# Fitting a nanobody to a Bacillales tyrosine-type recombinase/integrase

The site on this target, a tyrosine-type recombinase/integrase from Bacillales, posed a problem of mixed chemistry. Across its helices, loops and short strand, hydrophobic side chains lay among acidic and basic ones. A binder had to cover the nonpolar surface while leaving nearby charges and backbone groups either a partner or access to water.

Target sequence: MLREVERTRNQRDIAIVYLFVYSGLRVSEMVALDREDIVIGQRSGSVTVRNGKGNIERTVPLPVEARLQLSLYLESRTDDQSALFLSNYRRRISVRSVQRVLEKFGVHPHQLRHTYCRELVGAGVDIATVAELAGHADINMTRRYAKPSAAELEHAIEKAFGA

Starting nanobody (VHH): EVQLVESGGGLVQPGGSLRLSCAASGFRGTFYSMAWFRQAPGKEREFVAESRYFRDIKYGASVVGRFTMSRDDSKNTVYLQMNSLRAEDTAVYYCAAALSRGKRYDYGYWGQGTLVTVSS

Co-folded model of the target and the binder:
Amino acid sequence: MLREVERTRNQRDIAIVYLFVYSGLRVSEMVALDREDIVIGQRSGSVTVRNGKGNIERTVPLPVEARLQLSLYLESRTDDQSALFLSNYRRRISVRSVQRVLEKFGVHPHQLRHTYCRELVGAGVDIATVAELAGHADINMTRRYAKPSAAELEHAIEKAFGA
Amino acid sequence: EVQLVESGGGLVQPGGSLRLSCAASGFRGTFYSMAWFRQAPGKEREFVAESRYFRDIKYGASVVGRFTMSRDDSKNTVYLQMNSLRAEDTAVYYCAAALSRGKRYDYGYWGQGTLVTVSS
Repeated sequence: MLREVERTRNQRDIAIVYLFVYSGLRVSEMVALDREDIVIGQRSGSVTVRNGKGNIERTVPLPVEARLQLSLYLESRTDDQSALFLSNYRRRISVRSVQRVLEKFGVHPHQLRHTYCRELVGAGVDIATVAELAGHADINMTRRYAKPSAAELEHAIEKAFGA
Repeated sequence: EVQLVESGGGLVQPGGSLRLSCAASGFRGTFYSMAWFRQAPGKEREFVAESRYFRDIKYGASVVGRFTMSRDDSKNTVYLQMNSLRAEDTAVYYCAAALSRGKRYDYGYWGQGTLVTVSS
């Protein structure tokens, strides 16, 4: 998928796909991003997901791959509008437009978010940290990625109670 | 509101070194570019250095090899390390920033400047 979107040579669409893959954002969060929510450096960077209600703002670190593609997109901009992603009519991109970008590659935002969470759990990131990165208000959504196998359950009992 | 504040200027002898800092406030993201300019009395403002996202840093011909620009990605701060200073480097040094690509050397935000004097 990443190679496929790069072949389009559409810098905005490339940056959108990379951000989904490496941050697991919801589509509503993606379209609401402003330029000031993005920190881009050679050694570090992040996206801040703001919520107008409550205190559930979160900051998601970004790997170099996502930072690079975001920087290439931002270099293509000649305006000072606050929206991170612009439509072809130079307005904040819509949810529908983002969904159409992903549909070209046979995917939906939820699939990329699911993969993001699964990869974090597979890398040994604890469930509370995954929930924080993904913005899960209900940790039960995150727990589905960390469900132990029967062998893991047996090992845990042997470790705790084995002689 | 965006504000740029330079610091680190002062008096230094020829051959000496100084490190300038520029801290940005009122914008928590990363600027498209940040740059250093200088203006000596009675002269036009001169380009010193520019940092853009993942691009190599550009330097003015009069300072290349002697000055090094760097940025702290976490603090929205840039630095100018000035080595092998000469009397001709005496100027007010300005920090500038832009949100997007614009005309060459046409930045939307400017600091008030910090004075560097190179003198025996």

All structures and effects on binding described here were computed, and none has been tested by experiment. Residues are numbered sequentially along each chain, without an antibody numbering scheme. Each mutant was made from, and compared with, the best design up to that point, called the baseline.

## 1. T30I

With T30I introduced, the predicted affinity of the binder for the target fell sharply. Thr30, in CDR1, had paired its backbone with that of target Ile38 and also hydrogen-bonded to the backbone of target Ile40, both on the strand. The mutant could not be placed on the target reliably. Isoleucine keeps the branched shape of threonine but is larger and has no hydroxyl, so it probably suited these polar backbone groups poorly. The starting design remained the baseline.

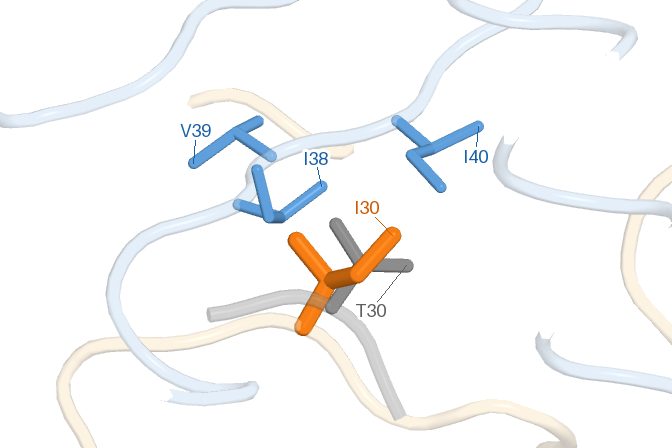
T30I laid onto the earlier pose, with the old side chain in gray, the new one in orange, and target Ile38, Val39 and Ile40 in blue. Only one of the repeated predictions is pictured each time, with dashes for its possible hydrogen bonds; the text goes by what most predictions agree on, which may be fewer bonds.

## 2. F54I

Once F54I was made, the binder was predicted to bind the target worse. Phe54, in CDR2, had rested against target Ile40, Gly41 and Gln42 and the helical residues Arg67, Leu68 and Ser71. No dependable binding mode emerged with isoleucine, whose shorter, branched side chain presumably could not span the surface covered by the ring. Phe54 was kept.

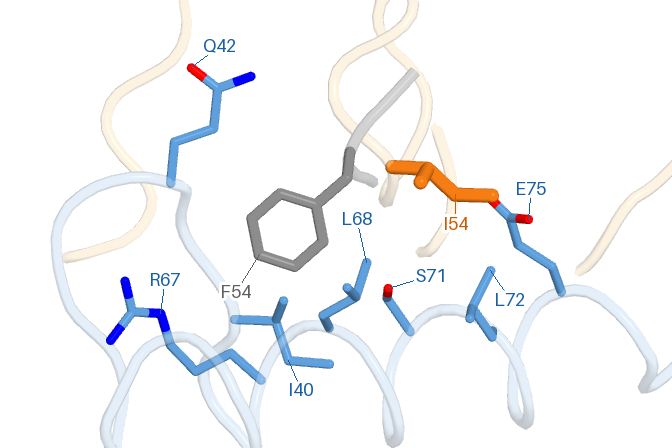
F54I laid onto the earlier pose, among target Ile40, Gln42, Arg67, Leu68, Ser71, Leu72 and Glu75.

## 3. Y32I/D106G

The thing to know about Y32I/D106G was that it strengthened the modelled interaction. In CDR1, Tyr32 had leaned only on target Glu75, whereas Ile32 lay against Ser71, Leu74 and Glu75 of the helix. Position 106, in CDR3, made no lasting contact as either aspartate or glycine.

Nearby binder residues also adjusted. Thr30 gained packing against target Ile40, Tyr53 gave up target Ser71 and Leu74 and gained Gly41, and Phe54 exchanged target Ile40 for Val64. A compact aliphatic side chain may have fitted the helix face better, although the two edits were not tested separately. Both were carried into the new baseline.

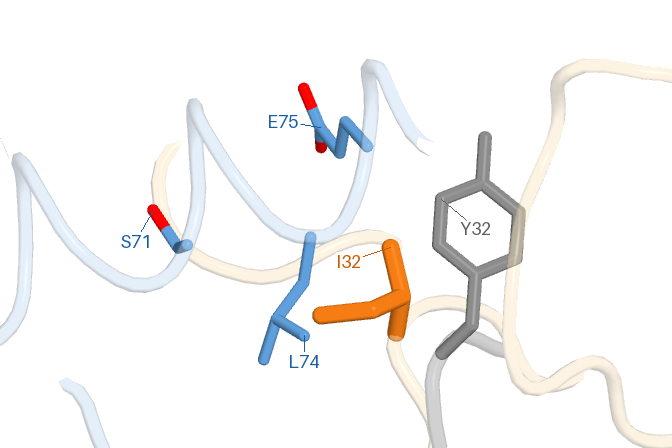
Y32I beside target Ser71, Leu74 and Glu75.

## 4. F27K

With F27K introduced, computed affinity dropped steeply. Phe27, in CDR1, had packed against target Glu36, and the lysine mutant had no convincing pose. A positive charge might seem a natural partner for glutamate, but the ring probably supplied something lysine could not, such as a broad packing surface or support for the shape of the loop. The edit was set aside.

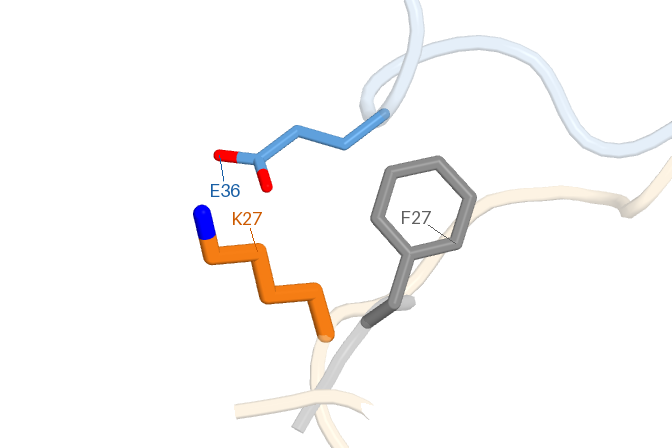
F27K beside target Glu36.

## 5. F54L

When F54L was made, the binder was expected to bind far worse. In the baseline, Phe54 touched target Gln42, Val64, Arg67, Leu68 and Ser71; with leucine, the placement of the binder became uncertain. Both leucine and isoleucine had now fallen short here, which suggested that the patch favored the size and flatness of the ring over hydrophobicity alone. Phe54 stayed.

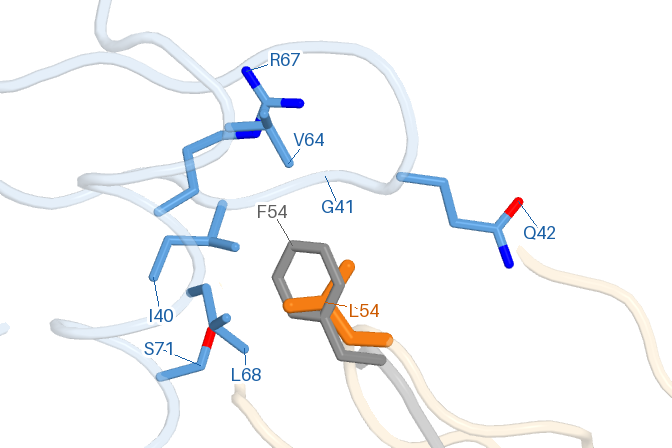
F54L among target Ile40, Gly41, Gln42, Val64, Arg67, Leu68 and Ser71.

## 6. R52N

The main finding for R52N was that it greatly weakened the predicted interaction. Arg52, in CDR2, had only grazed target Glu75, yet the asparagine mutant yielded no trustworthy complex. So faint a contact did not explain the size of the loss. Longer-range attraction to the glutamate, or a role in shaping CDR2, may have mattered. The baseline was unchanged.

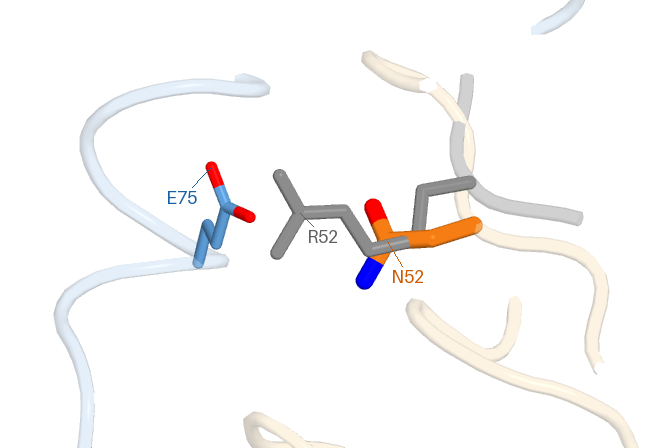
R52N near target Glu75.

## 7. L99Q

With L99Q introduced, predicted affinity rose. Leu99, in CDR3, had hydrogen-bonded through its backbone to target Arg35. Gln99 packed against that arginine instead, and binder Thr30 gained packing with target Val39. A polar, uncharged side chain may be a better neighbor for arginine than leucine is, though the closer fit at the strand could also have contributed. This mutant became the baseline.

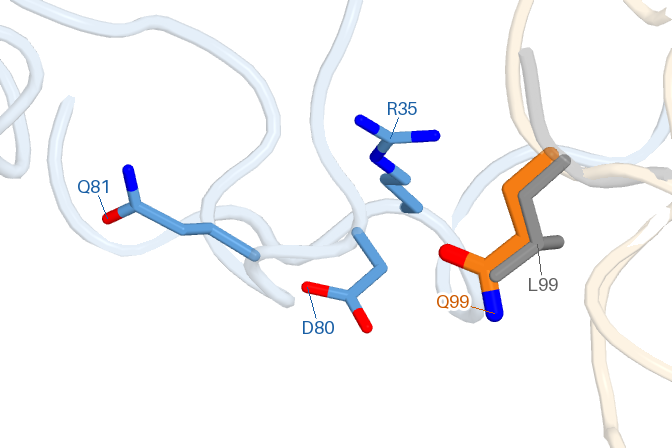
L99Q with target Arg35, Asp80 and Gln81.

## 8. F27E/Y105H

After F27E/Y105H was made, the binder was predicted to bind much worse. Phe27 had lain against target Glu36, and Tyr105, in CDR3, against Thr78 in a target loop. The mutant could not be positioned with confidence. Glutamate at position 27 may have been repelled by target Glu36, but lysine had also fared badly there, so loss of the ring was the simpler shared explanation. The contribution of Y105H could not be separated, and neither edit was kept.

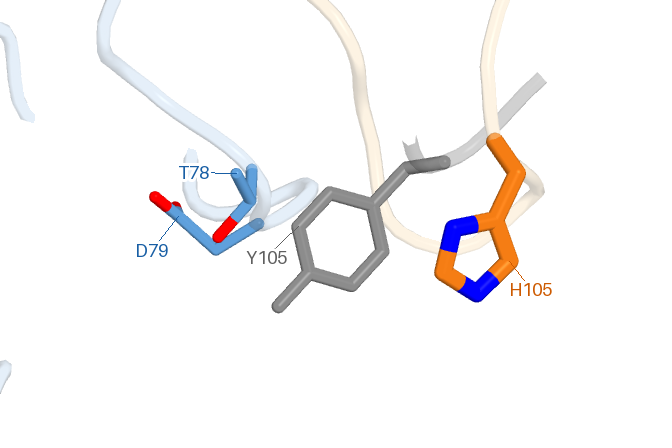
Y105H beside target Thr78 and Asp79.

## 9. Y53I

What mattered about Y53I was that it strengthened the computed interaction. Tyr53, in CDR2, had packed against target Ile40 and Gly41, whereas Ile53 only brushed target Ile40 and Glu75. Elsewhere, binder Arg52 formed a salt bridge with target Glu75, and framework Ser74 traded a hydrogen bond to target Ser44 for packing against Ile40. Binder Ser100 lost its hydrogen bond to the backbone of target Asp79.

The benefit was therefore probably indirect: removing a bulky ring may have let neighboring residues settle more favorably. Y53I was carried into the baseline.

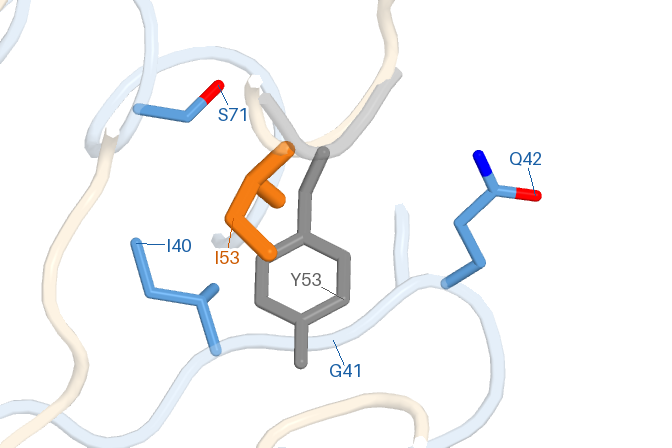
Y53I with target Ile40, Gly41, Gln42 and Ser71.

## 10. R28K

With R28K introduced, modelled affinity fell. Arg28, in CDR1, had formed a salt bridge with target Asp37, despite lying near the like charge of target Arg50. Lys28 lost that bridge and made only glancing contact with target Glu36 and Val39. Since the charge was preserved, the longer reach and forked hydrogen-bonding group of arginine seemed to be what counted. Arg28 was retained.

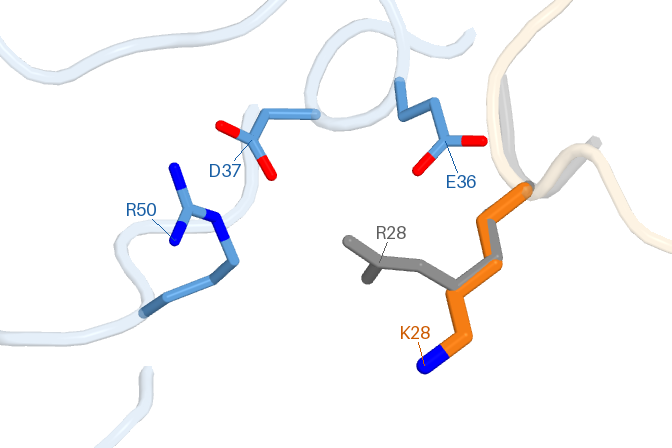
R28K with target Glu36, Asp37 and Arg50.

## 11. R55E

Once R55E was made, the binder was expected to bind the target far worse. Arg55, in CDR2, had been salt-bridged to target Glu75, and no reliable pose was found after its charge was reversed. The edit most likely turned an attraction into a repulsion, beside the same glutamate that binder Arg52 engaged. It was not carried forward.

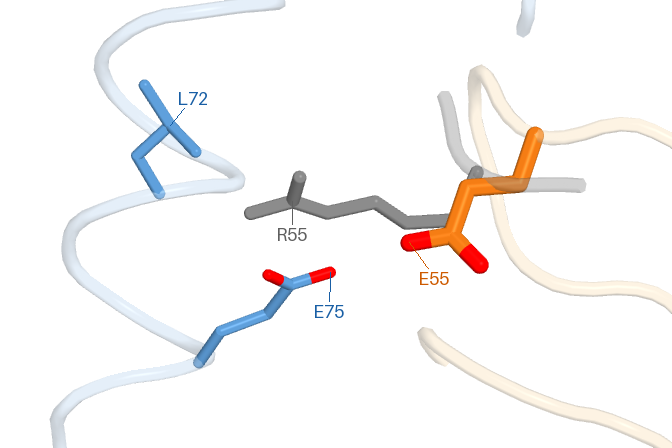
R55E beside target Leu72 and Glu75.

## 12. A98G/Y107S

The thing to know about A98G/Y107S was that it left the predicted interaction about where it had been. Neither CDR3 residue had held a steady contact with the target. Gly98 still made none, and Ser107 just reached target Asp80. Binder Ile53 gained packing with target Gly41, while Tyr105 lost its contact with target Thr78. These small shifts may have offset each other, and the baseline stayed as it was.

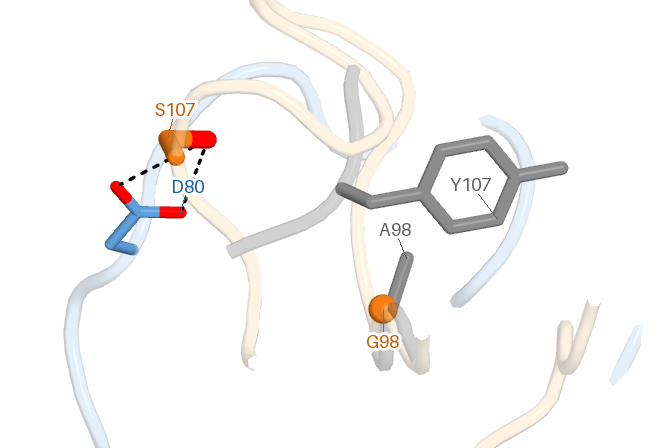
A98G/Y107S, with the old binder laid onto the new pose and target Asp80 drawn.

## 13. T30R

With T30R introduced, predicted affinity fell a long way. By now Thr30 packed against target Val39 and Ile40 as well as hydrogen-bonding to the backbones of Ile38 and Ile40. The arginine mutant had no well-defined position on the target. Arginine can donate hydrogen bonds, but was probably too long to do so this close to the strand. Together with T30I, this pointed to a need for a side chain both small and polar. Thr30 was kept.

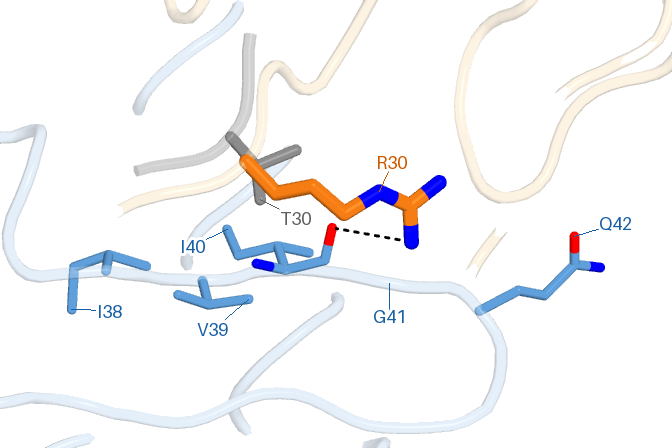
T30R along target Ile38, Val39, Ile40, Gly41 and Gln42.

## 14. S33A/Y107S

When S33A/Y107S was made, the binder was predicted to bind much worse. Neither position 33, in CDR1, nor position 107 contacted the target steadily before or after. Even so, binder Arg52 lost its salt bridge with target Glu75, framework Asp73 its hydrogen bond to target Ser44, and framework Ser74 its packing against target Ile40. Binder Gln99 gained a backbone hydrogen bond to target Arg35.

Y107S had been tolerated alongside A98G, so suspicion fell on S33A, which removed a hydroxyl that may have organized the binding loops. That remained an inference, because neither edit was tested alone. Both were dropped.

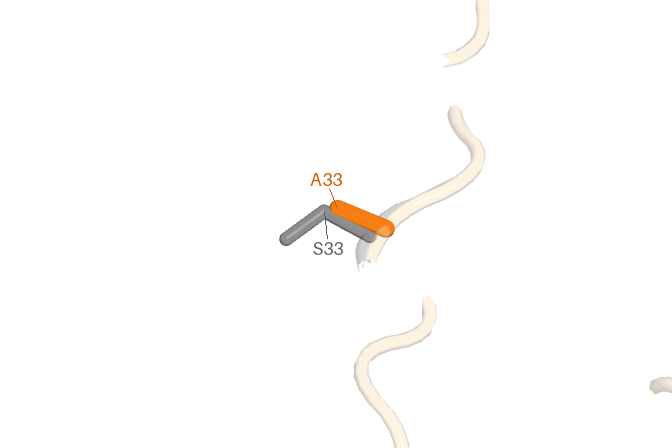
S33A, with no target residue close enough to be drawn.

## 15. G29D

The main finding for G29D was that it severely weakened the modelled interaction. Gly29, in CDR1, had formed a backbone-to-backbone hydrogen bond with target Glu36, and the mutant gave no credible pose. Aspartate added bulk, restricted the backbone and brought a negative charge toward target Glu36 and Asp37, any of which could have disturbed this close approach. Gly29 was retained.

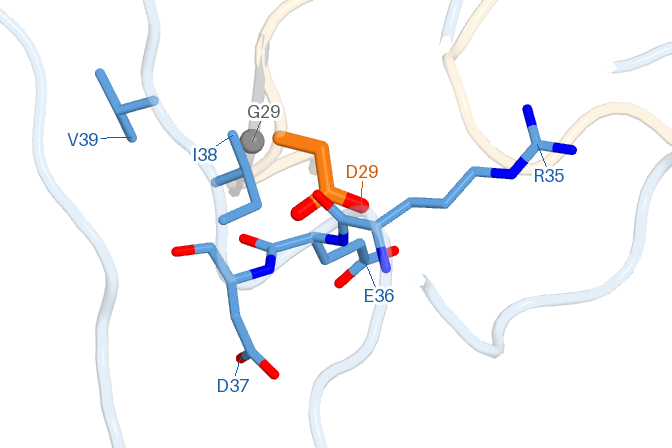
G29D laid onto the earlier pose, beside target Arg35, Glu36, Asp37, Ile38 and Val39.

## The final design

The best design was mutant 9, which carried Y32I/Y53I/L99Q/D106G. It was predicted to bind far better than the starting nanobody, with moderate confidence in the modelled interface.

Final sequence: EVQLVESGGGLVQPGGSLRLSCAASGFRGTFISMAWFRQAPGKEREFVAESRIFRDIKYGASVVGRFTMSRDDSKNTVYLQMNSLRAEDTAVYYCAAAQSRGKRYGYGYWGQGTLVTVSS

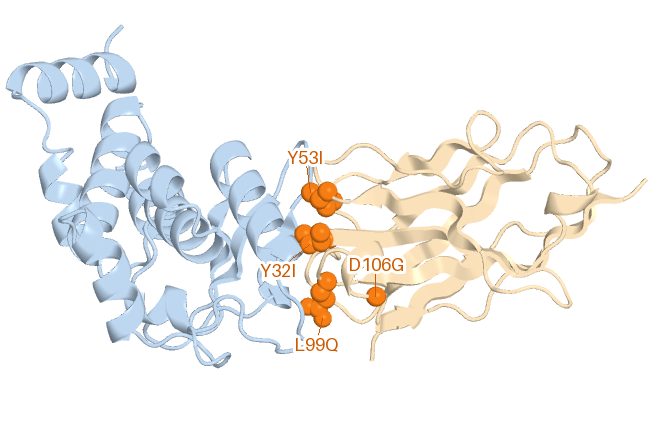
The whole final complex, with the target in pale blue, the binder in pale orange, and the side chains that differ from the start as orange spheres.

## What this target wants from a binder

The predictions favored a CDR1 that lay closely along target Glu36 through Ile40. That meant a phenylalanine ring at binder position 27, arginine at 28 to reach target Asp37, glycine at 29, and a small, hydroxyl-bearing threonine at 30 against the strand. At the helix spanning target Val64 to Glu75, they favored the aromatic ring of binder Phe54, with Arg52 and Arg55 both paired to the glutamate.

Around this core, the preferred binder had compact isoleucines at 32 and 53, the former tested only together with Gly106, and glutamine at 99 against target Arg35. Its framework contributed through Asp73, on the target loop from Gly41 to Ser44, and Ser74, on target Ile40. In CDR3, Ser100 met target Glu75 and Arg77, and Tyr105 met target Thr78.

The predictions argued against charged replacements at binder position 27, lysine at 28, larger side chains at 29 or 30, aliphatic substitutes at 54, and loss of the positive charge at 52 or 55. They also suggested caution with binder Ser33, which may have supported the interface without touching the target.